Engineer: Which surface of bacterial mannose-6-phosphate isomerase does this 90-residue minibinder cover?

Target: MKKTLFSILLVGICMTGVANAKEKNPILLKQVYKKEELITLDKQKVAGGNGTLHGKFAFTRDMATEDEAIKEIGWMTLNKGESIGVHPHKNNEDTYIIVSGEGVFTDGSGKETVVKAGDVTIARPNQSHGLRNEKDEPLVFLDIIAQNHALKIEK

Starting binder: SELEYYIEFYEYVMRRLRKLLRLIRRAERETAGGGPSEEDEEEDELYNPADEANENAAQRRRTIAFYARHLNESIEALATLAEAIAALLA

In silico complex, binder last:
Amino acid sequence: MKKTLFSILLVGICMTGVANAKEKNPILLKQVYKKEELITLDKQKVAGGNGTLHGKFAFTRDMATEDEAIKEIGWMTLNKGESIGVHPHKNNEDTYIIVSGEGVFTDGSGKETVVKAGDVTIARPNQSHGLRNEKDEPLVFLDIIAQNHALKIEK
Amino acid sequence: SELEYYIEFYEYVMRRLRKLLRLIRRAERETAGGGPSEEDEEEDELYNPADEANENAAQRRRTIAFYARHLNESIEALATLAEAIAALLA
């Protein structure tokens, strides 16, 4: 009985001391944003497009500083007949990752390509792009905008 | 060093906080019928005044509240960082 009590006490003391001594990196900024925390921002006639671009964001492009390469990540939806008009990118890259539905992507040459779930598009600096939904099923895609300030590009 | 890391992260969070305060001030001006300042236009190459003109009042209020939540997150991070720095200097 006495040996068992001594062993338990010794283990308890060691575990407590070691755990406290090794704490280094406290949680500083939130790294997980649950879907309930996302803001819904609707934008009308984006880039001369039709209808509404429905966006959900953990953080928005205007919040970004030079310290963040990722300027925007958003869940986007275009319903039937809605579109993002063809527009250029000067100082950033804009990627669409198609999650569901079917869209028509217009590239900088004016060529149209049907895009479906799993497809990835990008507009690089000095490229243009647009996207539209002609189908009844909602077109759902991720929008990711990135900018590297170390590689400054003239306007 | 661990101290340098906390100081550098503190400075990063301060830059985020300043940006959020500017966004809140801009949103307040726009609610009162003002436009963007020269500072806003200079710092945000992707800024598009037409996008703001399409926002309704309910969406603007949600945006201000959203910025305020992120501002509070930044304030809490600064408090945690200040405690960590003080502990290292003790």

Analyst: Its two helices lie across the target's hydrophobic L28, L29 and M63 and acidic D62, D67 and E68, while its connecting loop reaches target R61. All structures and binding changes here are predictions, not measurements. Each variant is compared with the template, the best design so far.

Engineer: Do L46N and E52F cost us any binding?

Analyst: No, they bring a large predicted gain and enter the template. N46 stays against target R61, leaves N92 and hydrogen-bonds to the A64 backbone. Position 52, previously without a steady partner, now rests its ring on target L41 and D62. The binder also shifts, and neither mutation can be credited alone.

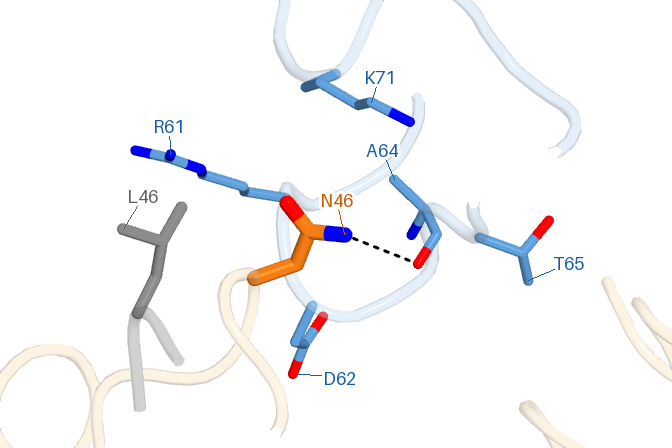
L46N near target R61, D62 and A64, with the old side chain gray, the new one orange and target residues blue. Throughout, dashed lines are the polar contacts of just the one model drawn; the text follows the consensus of the predictions, so the two can differ.

Engineer: Is the binder worse after F66M and E73F?

Analyst: Yes, it is predicted to bind far worse. F66 covered target I39, A58 and F59, while E73 touched target K30 and hydrogen-bonded to Y33. The variant cannot be placed reliably, so its contacts are unknown.

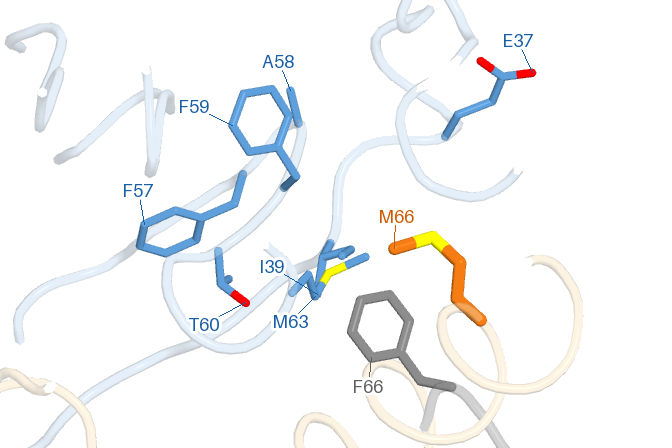
F66M near target I39, A58 and F59.

Engineer: Verdict on L23F?

Analyst: Highly detrimental, as modelled. Leucine fitted against target D62 and M63, and with phenylalanine no dependable arrangement emerges. The rigid ring may be too bulky here.

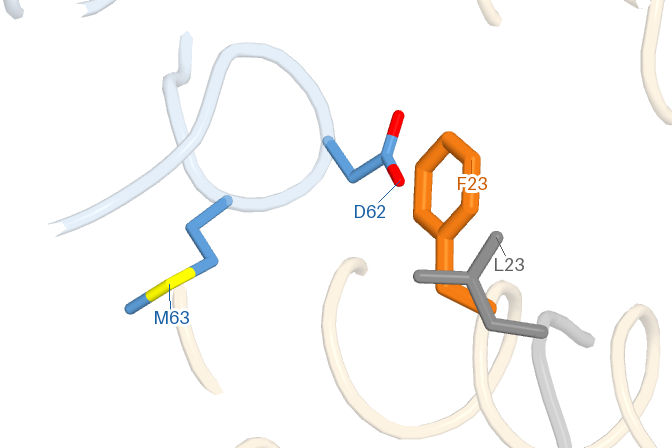
L23F beside target D62 and M63.

Engineer: Is binding lower or higher after K19M?

Analyst: Predicted binding is much lower. Lysine hydrogen-bonded to the target backbone at D62 and A64 and touched M63 and T65. Methionine keeps only the M63 contact, and the binder moves. Lysine's amine probably anchors the helix to backbone carbonyls, which methionine cannot do.

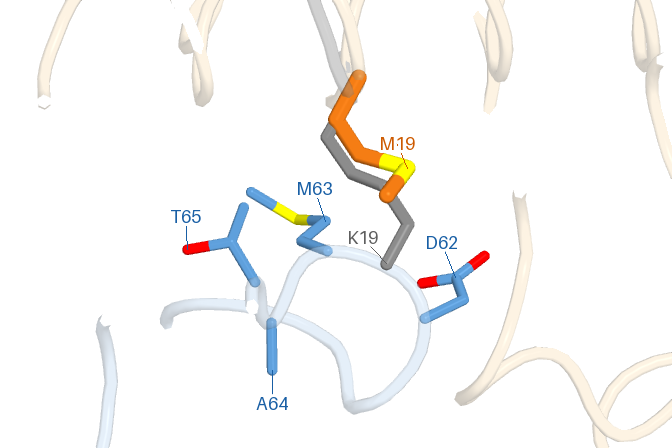
K19M beside target D62, M63, A64 and T65.

Engineer: How does N54T with A77F rank against the template?

Analyst: Far below it in computed binding. N54 met target Q44, and A77 sat against target L28 and L29. The variant has no trustworthy placement. A ring may crowd alanine's spot, but the two effects cannot be separated.

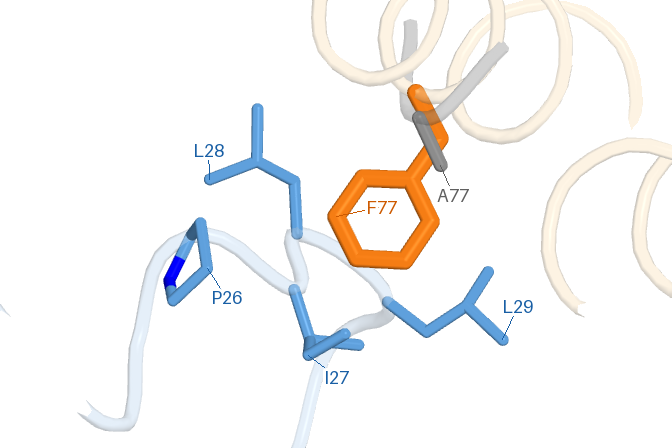
A77F near target P26, L28 and L29.

Engineer: Does T31L cost us anything?

Analyst: No, predicted binding improves, and L31 is carried forward. Neither residue steadily touches the target, so contacts don't explain it. Leucine favors helices more than threonine does and might stabilize the first helix.

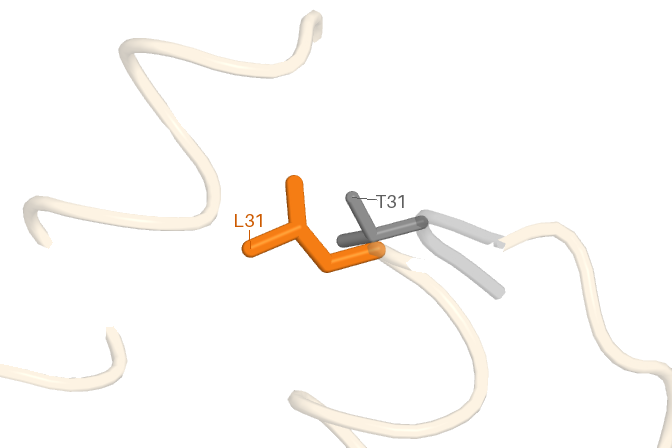
T31L, with no target residue close enough to draw.

Engineer: Do R15Y and H70V make a worse binder?

Analyst: Yes, far worse in the prediction. R15 formed a salt bridge with target D67. H70 lay against target Y33 and M63 and hydrogen-bonded to the A58 backbone. No reliable complex emerges. Tyrosine lacks the charge and valine the polar ring, so either loss could matter.

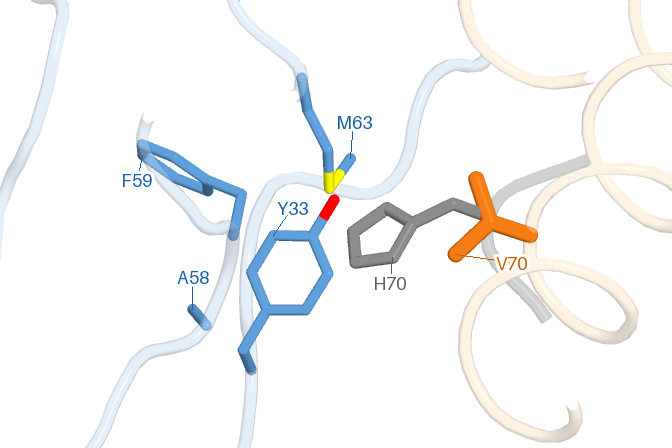
H70V near target Y33, A58 and M63.

Engineer: What is the verdict on E73M?

Analyst: Detrimental to predicted binding. Glutamate hydrogen-bonded to target Y33 and the K30 backbone. Methionine touches both residues but makes neither bond, suggesting that filling this space is not enough.

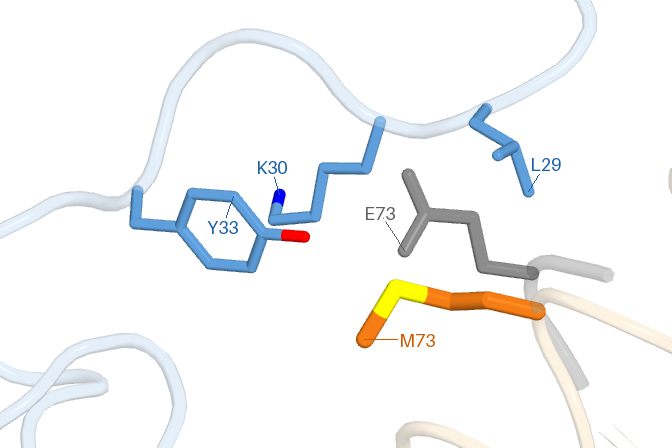
E73M beside target L29, K30 and Y33.

Engineer: Do L71A and A84I lower or raise binding?

Analyst: They raise predicted binding, and both join the template. Neither position had a steady target contact, and now I84 merely grazes target P26. Elsewhere, binder I7, Y10 and E11 gain contacts with target L5, I8 and T4, respectively, though binder E73 loses its bond to target Y33. The benefit may be indirect, and neither mutation is isolated.

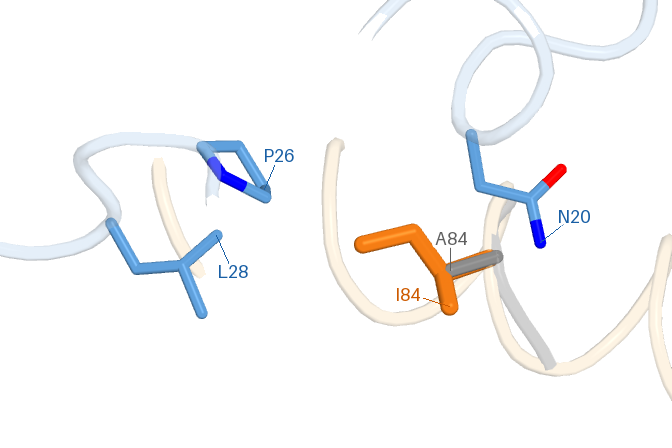
A84I near target N20, P26 and L28.

Engineer: Where does E73K rank?

Analyst: Below the template in expected binding. Glutamate touched target L29 and K30 and bonded to the K30 backbone, whereas lysine finds no lasting partner. As with methionine, losing a good hydrogen-bond acceptor may be the cause, and target K30 may also repel the new charge.

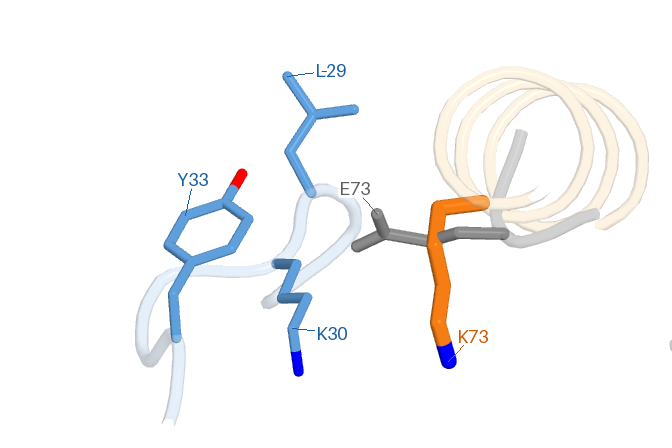
E73K near target L29, K30 and Y33.

Engineer: Is there a cost to N46Y with F66L?

Analyst: Yes, modelled binding falls. Y46 trades hydrogen bonds with the target backbone at D62 and A64 for one with H149. L66 keeps target I39 and reaches M63 but leaves A58 and F59. The binder's loop also loses contacts with target L41 and K43. Either mutation could be responsible.

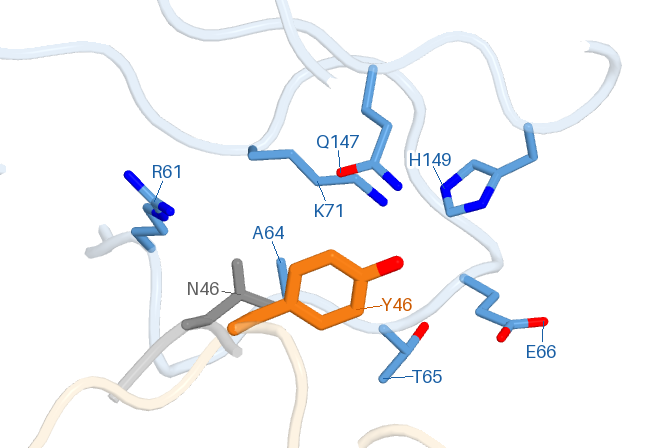
N46Y near target R61, A64, K71 and H149.

Engineer: Is the binder worse after F9Y?

Analyst: No, it is predicted to bind about the same, so F9 stays. Phenylalanine touched target L28 and L29, while tyrosine touches only L28. Binder Y12 and V13 pick up target L29, perhaps compensating.

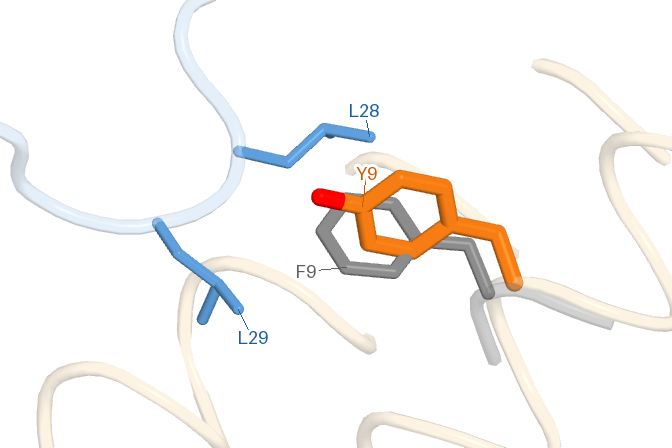
F9Y beside target L28 and L29.

Engineer: Verdict on E83H?

Analyst: Neutral in the prediction, so the template keeps E83. Glutamate only brushed target M15 and A19. Histidine meets target G12 and A21 and hydrogen-bonds to the M15 backbone, yet these added contacts bring no clear advantage.

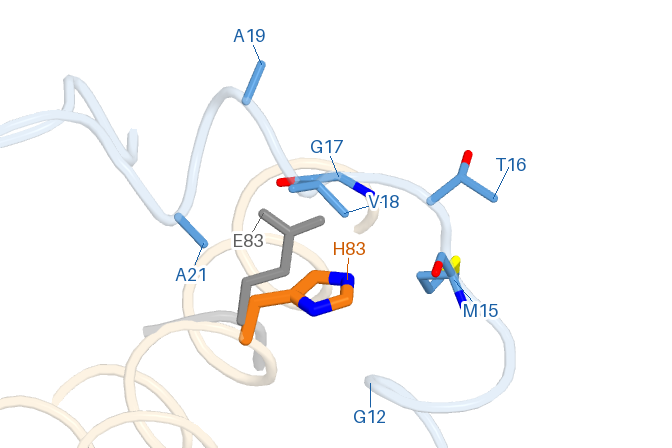
E83H near target G12, M15, A19 and A21.

Engineer: Is binding lower or higher with L20Y?

Analyst: Higher, as computed, and Y20 enters the template. Both side chains rest on target M63. Nearby, binder V13 and R16 gain contact with target L29, and R16 forms a salt bridge with target E68, although binder N46 loses its bonds to the target backbone. Aromatic rings pair well with methionine, which may help seat the first helix.

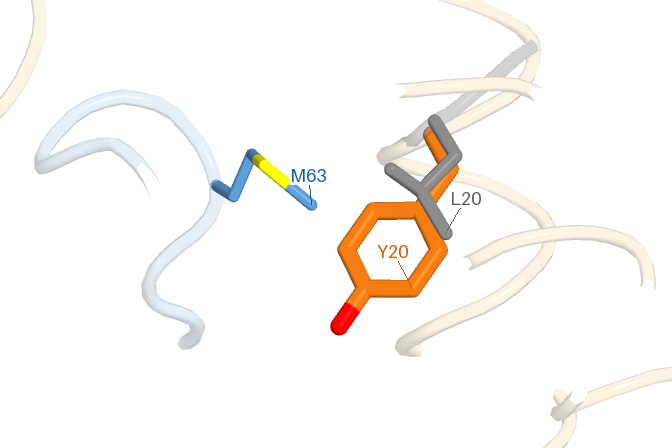
L20Y beside target M63.

Engineer: How should Y10D with Y67M be ranked?

Analyst: Far below the template in predicted binding. D10 gives up tyrosine's contact with target I8. M67 still touches target M63 but loses the hydrogen bond to D62. Placing a charge by a hydrophobic residue and removing a bonding hydroxyl could both contribute.

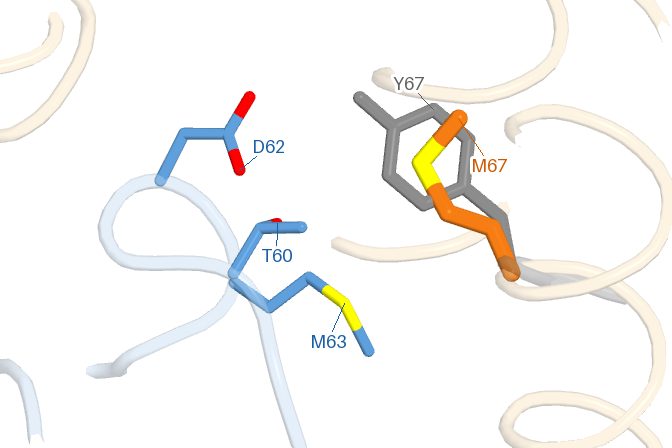
Y67M near target T60, D62 and M63.

Engineer: Does D51N cost any binding?

Analyst: Yes, predicted binding drops. The loop's aspartate formed a salt bridge with target K43. Asparagine, similar in size but neutral, keeps the contact without the bridge, which points to the charge as what matters.

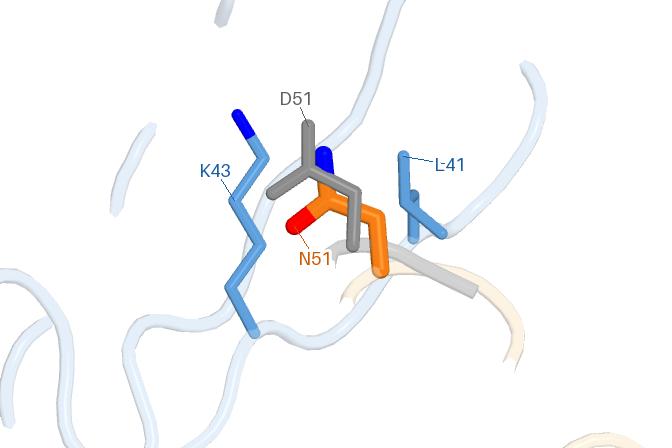
D51N near target L41 and K43.

Engineer: Does D51T make a worse binder than the template?

Analyst: Yes, it is expected to bind worse. Threonine loses the salt bridge and only skims target K43, again suggesting that this lysine prefers an acidic partner.

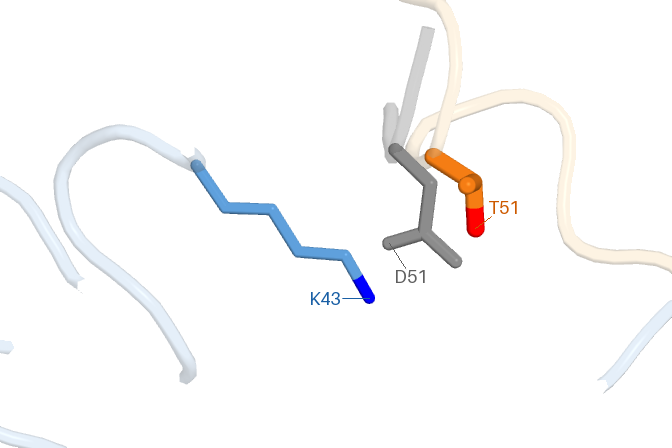
D51T beside target K43.

Engineer: And the verdict on F66M alone?

Analyst: Neutral for predicted binding, so F66 stays. Methionine keeps target I39, F59 and M63 and exchanges A58 for T60, so a flexible hydrophobic chain can apparently replace the ring. That casts suspicion on E73F in the earlier pair, although the template has since changed.

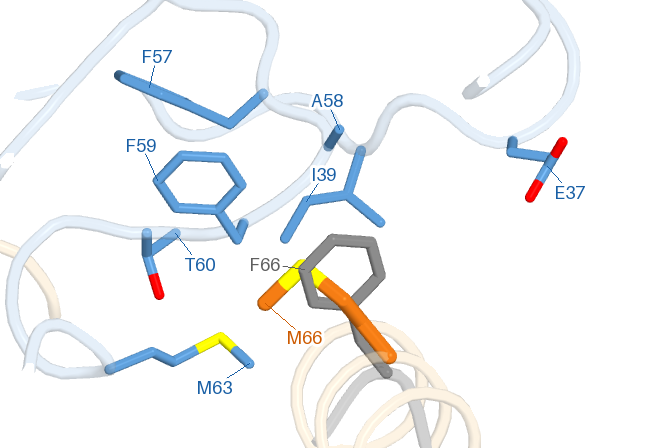
F66M near target I39, F59, T60 and M63.

Engineer: Which design is best overall?

Analyst: The one carrying L20Y, T31L, L46N, E52F, L71A and A84I. Its interface is confidently modelled, and it is predicted to bind far better than the start.

Sequence: SELEYYIEFYEYVMRRLRKYLRLIRRAERELAGGGPSEEDEEEDENYNPADFANENAAQRRRTIAFYARHANESIEALATLAEIIAALLA

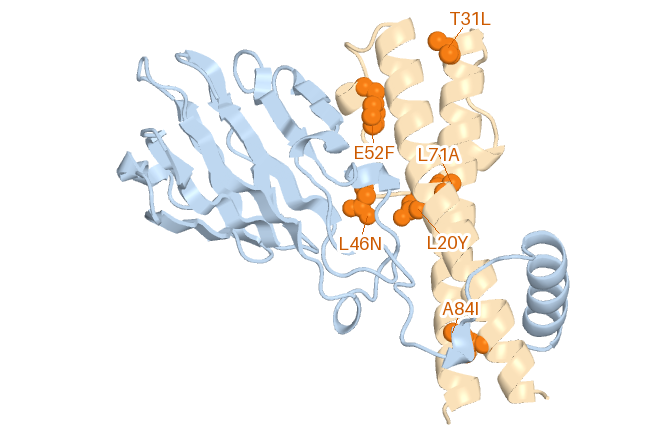
The final complex, with the target pale blue, the binder pale orange and side chains that differ from the start as orange spheres.

Engineer: What does this target want from a binder?

Analyst: The predictions favor hydrophobic packing around target M63, with tyrosine at binder position 20, leucine at 23, and phenylalanine or methionine at 66. They also favor specific polar partners: binder K19 for the target backbone at D62 and A64, binder D51 for target K43, and binder E73 for the target's K30 backbone. Binder N46, F52, Y67, H70 and a small residue at 77 look useful, though only paired mutations support them.

They disfavor removing the charge at 19 or 51, putting methionine or lysine at 73, and enlarging 23 to phenylalanine. Hydrophobic contact appears a poor substitute where a side chain already supplies a well-placed hydrogen bond.